The target is a bacterial protein of the SRPBCC family. Its site is a largely hydrophobic patch formed by a helical stretch, a strand and nearby loops, with polar residues alongside.

Target sequence: MTMPIRGASVMQDDMILQGPGLSWPAQFSPGNAELFSHNEIFIKAPRATVWWHLIAAGKWPQWYSNAVNVRVLNSVAGLLASGSRFRWSTFGIDVESRVHEFVPESRIGWHGDGGGLNSYHVWLLMDKGPGCHVVTQMVGKGPIARALRDLDPQAIDMSHDLWIRGLKLLSEG

Starting design, an 80-residue minibinder: SRAAAEKIIRRTRELLRELERVDAGVERRSDAEISLTIDQAKVALSLLKRLAPTNPDIAPEIDELSDRLEAAIEKLAARQ

Here is the predicted structure of the unmutated complex.
Amino acid sequence: MTMPIRGASVMQDDMILQGPGLSWPAQFSPGNAELFSHNEIFIKAPRATVWWHLIAAGKWPQWYSNAVNVRVLNSVAGLLASGSRFRWSTFGIDVESRVHEFVPESRIGWHGDGGGLNSYHVWLLMDKGPGCHVVTQMVGKGPIARALRDLDPQAIDMSHDLWIRGLKLLSEG
Amino acid sequence: SRAAAEKIIRRTRELLRELERVDAGVERRSDAEISLTIDQAKVALSLLKRLAPTNPDIAPEIDELSDRLEAAIEKLAARQ
């Protein structure tokens, strides 16, 4: 007898029950965002494969040009884990980020602090048929978030779309 | 679009003029304010560098503006 393994998708069910999107730290509500992106993609690869590429932040610059000089502090391998801090540049801004949420193969969320740019960025990975559905959202605040929005309001969504498309190419290859 | 590209260029030229005024001492700014202005310019520079490959007919103008902006950023950053 083969029964669907409901318990194996408990985190996915919790995310569905949280409504249309993602839970957020109080100060980063999408309703109050000065800079916001929502991107999603289907990747025909196991969640574990997609997750591995996502958390290998030290390798992001090899396939995502808007991640520059990524260094995960206190890590030789450049892999993100719960509480990881990492320094990098994106959109020309030097940022120190800290992983706040870390649920292996399912969810990662991190704070970013670039002085005049304060952000929260979250990723969800969910099983879907033969592959993985990926959702990523980011909320940014501060004068640099406003400057980026004002200079080119489409830039953040377009850049993050390249990020998830790069993730797709890596994972499916 | 070409209209979106021209808007980014125009706003970036305004920012370059602001950097030049700060560098010339026309206005006094705190170290924090100067740092913020530099970061705004760095964002603009990042956007220009992406814009040039997708707009080859105006890429020489974009590249010239990028060079001027980068030089202005470096000059102000060196004073910090």

The binder's second helix covers most of the site. Its L36, D39 and Q40 gather around target I144, while V43, S46 and L47 lie across target I93, F91 and L148. Binder R50 hydrogen-bonds to target N66. From the first helix, I8 meets target D152 and R11 rests on target L151. All structures and binding outcomes here are predicted, and none is measured.

## Variant 1: R11L

R11L is predicted to impair binding severely. Binder R11 lies against target L151, so leucine might seem a natural partner, yet the model finds no reliable placement for this variant. The position may need a long side chain with a charged tip.

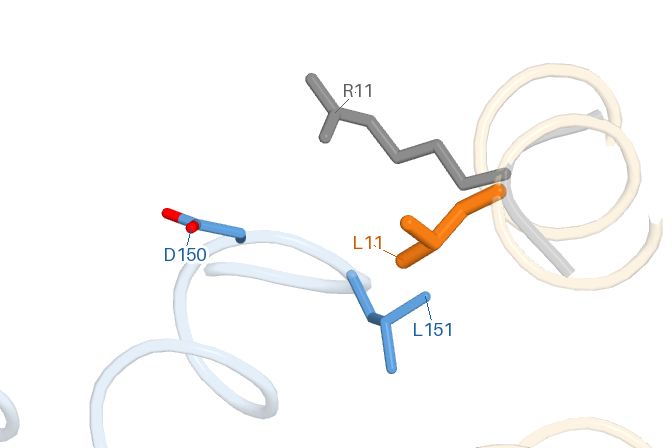
R11L, overlaid on the earlier design's pose near target D150 and L151, with the old side chain gray, the new one orange and target residues blue. Here and below, any dashes link polar atoms that lie close in one sampled model; a bond that most other predictions lack is treated as absent in the text.

## Variant 2: L36E

With L36E, the design is expected to be a weaker binder. Leucine sits against target P143 and I144, whereas glutamate only grazes them. Binder K7 gains a hydrogen bond to the backbone of target D150, but this apparently cannot offset the lost hydrophobic contact.

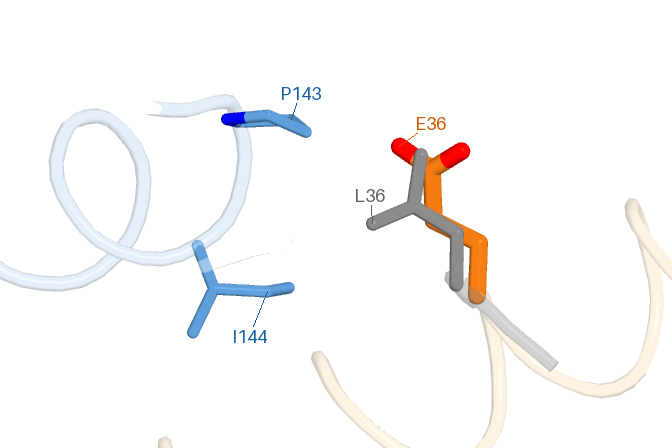
L36E beside target P143 and I144.

## Variant 3: L36F+L47N

L36F+L47N is less likely to bind, by the model. The binder docks differently, with F36 leaving target P143 and I144 for L162, R165, G166 and L169. N47 keeps target F91 and hydrogen-bonds to target N66, but gives up leucine's contacts with L148, L151 and D152. Either substitution could drive the shift.

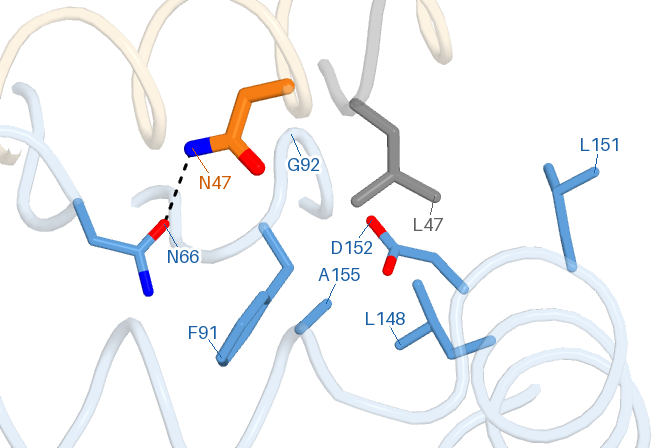
L47N among target N66, F91, L148 and L151.

## Variant 4: R50A

R50A makes binding much less likely in the model. Alanine can neither reach target N66 as arginine does nor offer it a side-chain hydrogen bond, and no dependable complex emerges. Losing a sizeable polar group at this edge is a plausible cause.

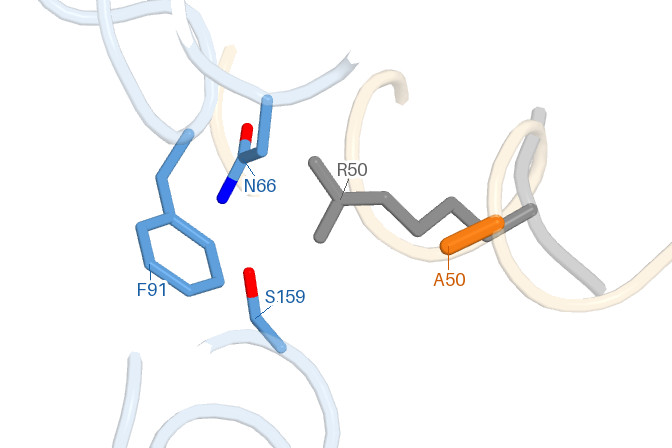
R50A near target N66, F91 and S159.

## Variant 5: R11N+D39T

R11N+D39T is expected to be a far weaker binder. It shortens the side chain on target L151 and replaces the aspartate lying against target I93 and I144. The binder's position becomes uncertain, and the two effects cannot be separated.

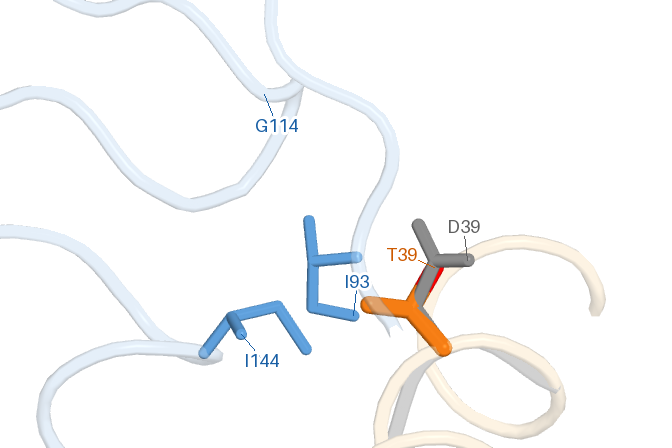
D39T, superimposed on the earlier design's pose, with target I93, G114 and I144.

## Variant 6: T12Y

For T12Y, the prediction is sharply impaired binding. Binder T12 only brushes target L151, and with tyrosine the model cannot settle on a complex. The ring may be too bulky for the available space.

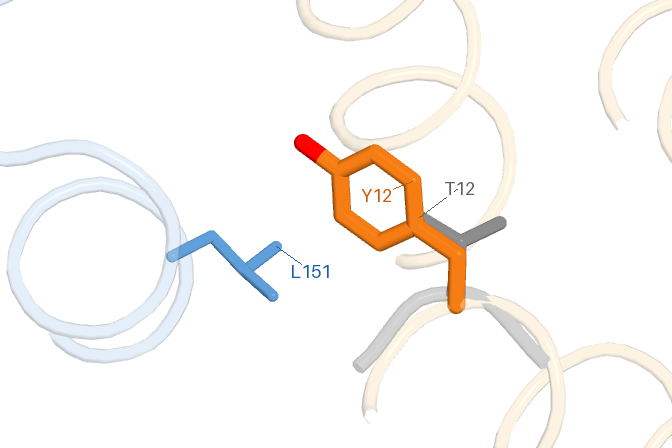
T12Y next to target L151.

## Variant 7: R11K

R11K is predicted to improve binding greatly and replaces the start as the working design. Lysine rests on target L151 just as arginine does, so the contacts do not explain the gain. Its slimmer, flexible chain may fit better while keeping a positive charge near target D150, which leucine cannot supply.

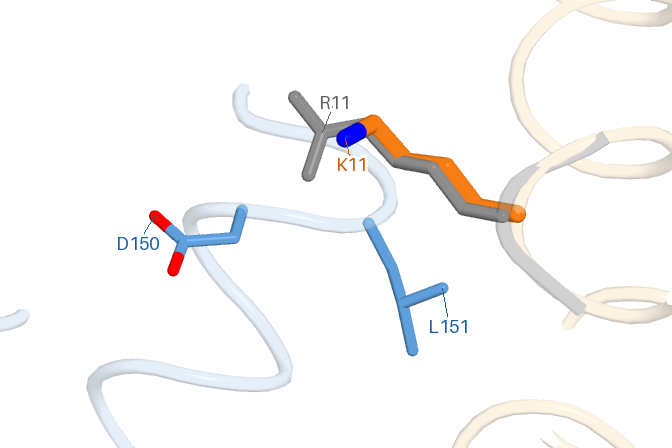
R11K beside target D150 and L151.

## Variant 8: I8T

I8T leaves predicted binding essentially unchanged. Isoleucine's contact with target D152 gives way to a hydrogen bond from threonine to the backbone of target L151. Binder K11 and A44 also pick up target D150 and L151, respectively. The exchange appears even, and the working design keeps I8.

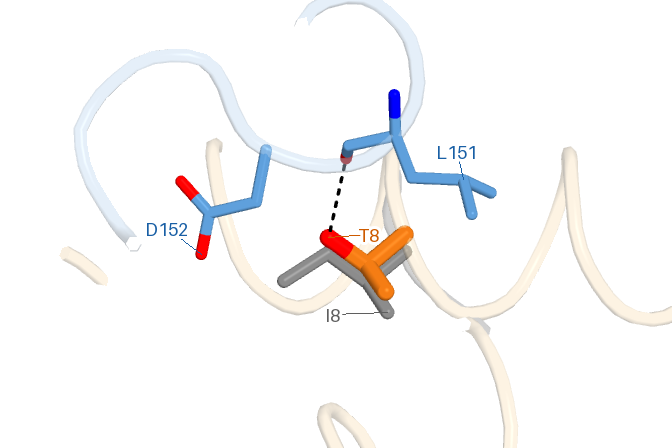
I8T with target L151 and D152.

## Variant 9: R50H

By the model, R50H is about as likely to bind as the working design. R50 now only skims target A155, and histidine is similarly peripheral beside target S65 and N66. Arginine itself thus seems dispensable in this background, although alanine was costly in the starting design. R50 stays.

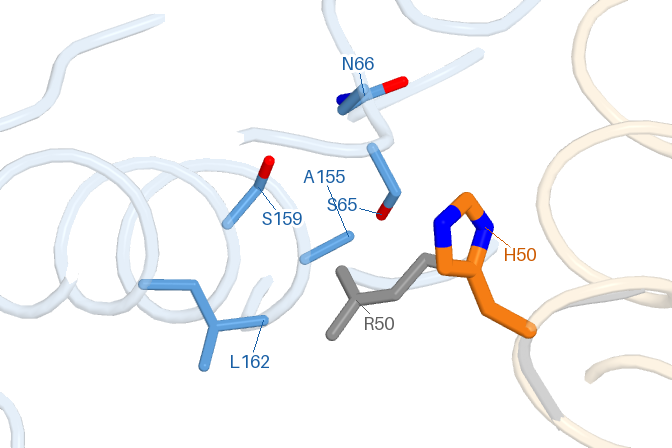
R50H near target S65, N66 and A155.

## Variant 10: K42E

A much weaker binder is expected from K42E. Lysine makes only glancing contact with target F91 and G92, yet glutamate leaves no convincing docked structure. Lost contact hardly explains this. The reversed charge may be unfavorable near binder D39 or the target loop's carbonyls.

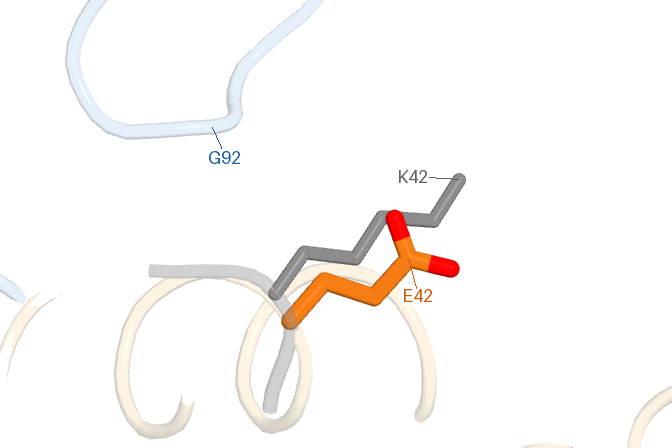
K42E beside target G92.

## Variant 11: L36Y+R50K

L36Y+R50K is predicted to impair binding heavily. Tyrosine retains leucine's partners, target P143 and I144, and lysine forms a hydrogen bond to target N66 that arginine currently lacks. These reasonable-looking contacts do not account for the loss, and neither substitution is tested alone.

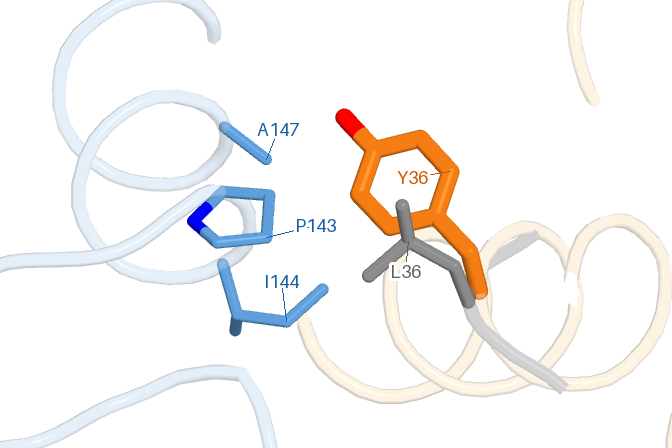
L36Y with target P143, I144 and A147.

## Variant 12: K11F+D39Y

The model finds K11F+D39Y far less likely to bind. Aromatic rings replace the lysine on target L151 and the aspartate on target I93 and I144, and the binder has no trustworthy placement. Added bulk or lost charge at either position could be responsible.

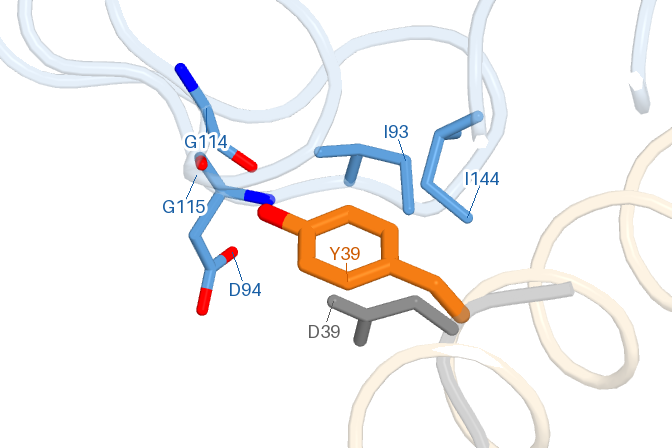
D39Y, placed on the earlier design's pose, near target I93, D94 and I144.

## Variant 13: V43S+L47K

V43S+L47K is expected to weaken binding drastically. Binder V43 covers target I93 and L148, and binder L47 covers target F91, L148 and L151. With a small polar residue and a charged one in their places, no clear binding mode remains. Together they probably strip the interface of its hydrophobic center.

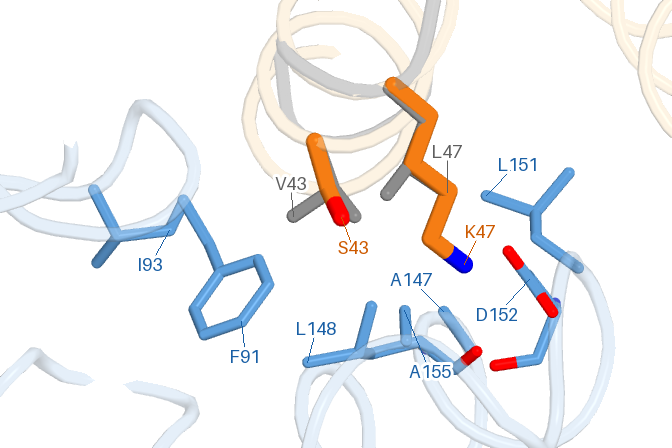
V43S+L47K, overlaid on the earlier design's pose, among target F91, I93, L148 and L151.

## Variant 14: L47W

Predicted binding falls steeply with L47W. Tryptophan still meets target F91, L148 and L151 and adds A155, but the binder adopts a different pose. The large ring probably cannot fit where leucine does, suggesting that size matters here as well as hydrophobicity.

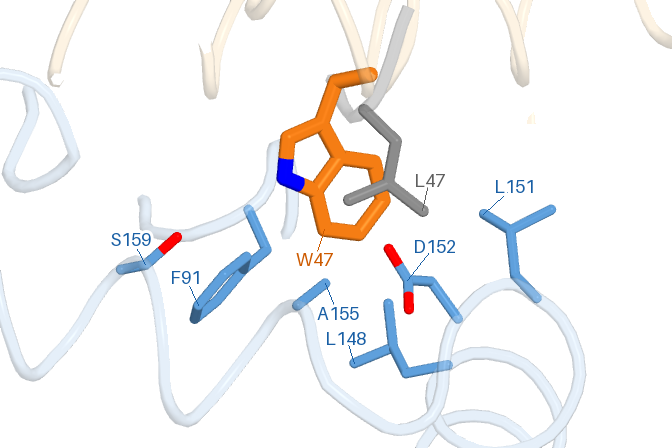
L47W among target F91, L148, L151 and A155.

## Variant 15: A4R+K7R

A4R+K7R is expected to be a stronger binder, and both substitutions join R11K in the working design. A4 has no consistent partner, whereas R4 forms a salt bridge with target D152 and lies against target M158. R7 turns lysine's faint touch on target D150 into a hydrogen bond to its backbone. Binder A44 also gains contact with target L151. The arginines' reach and hydrogen-bond donors seem to suit this acidic rim, though neither can be credited alone.

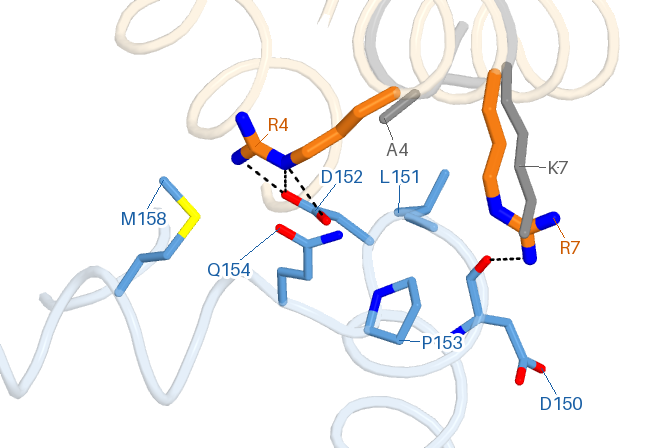
A4R+K7R beside target D150, D152 and M158.

## Variant 16: D39W

D39W is predicted to impair binding greatly. Aspartate contacts target I93 and I144, while tryptophan keeps only I144. Binder L47 gains target D152, evidently without compensating. The ring may be too large to sit between the target's strand and helix.

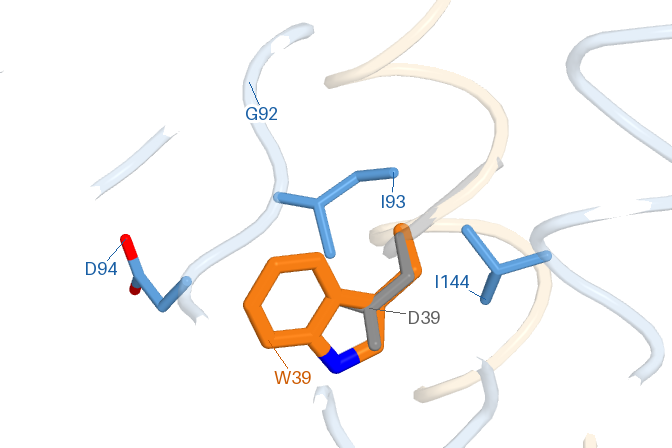
D39W near target I93, D94 and I144.

## The resulting design

The best design overall is A4R+K7R+R11K. It is expected to be a far stronger binder than the start, and its interface is modelled with confidence.

Final sequence: SRARAERIIRKTRELLRELERVDAGVERRSDAEISLTIDQAKVALSLLKRLAPTNPDIAPEIDELSDRLEAAIEKLAARQ

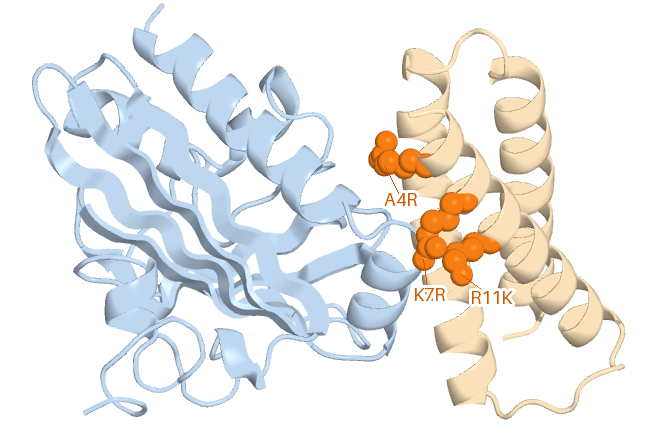
The final complex, with the target pale blue, the binder pale orange and the side chains changed by A4R+K7R+R11K as orange spheres.

## What the target wants

The predictions favor medium-sized aliphatic side chains along the binder's second helix: L36 on target P143 and I144, V43 on target I93, L148 and L151, and L47 on target F91, L148 and L151. Binder D39, Q40, A44 and S46 fill in around them. Binder position 50 seems to need a sizeable polar residue, with arginine hydrogen-bonding to target N66 in the final model and histidine tolerated earlier.

On the first helix, the predictions favor long, positive side chains facing target D150 to D152. Lysine at 11 gives the clearest single gain, and arginines at 4 and 7 help as a pair. Binder position 8 accepts isoleucine or threonine.

The model disfavors large aromatics at binder positions 12, 39 and 47, glutamate at 36 or 42, leucine at 11, alanine at 50, and polar replacements at 43 and 47 together. A new hydrogen bond or an extra contact does not by itself signal better predicted binding.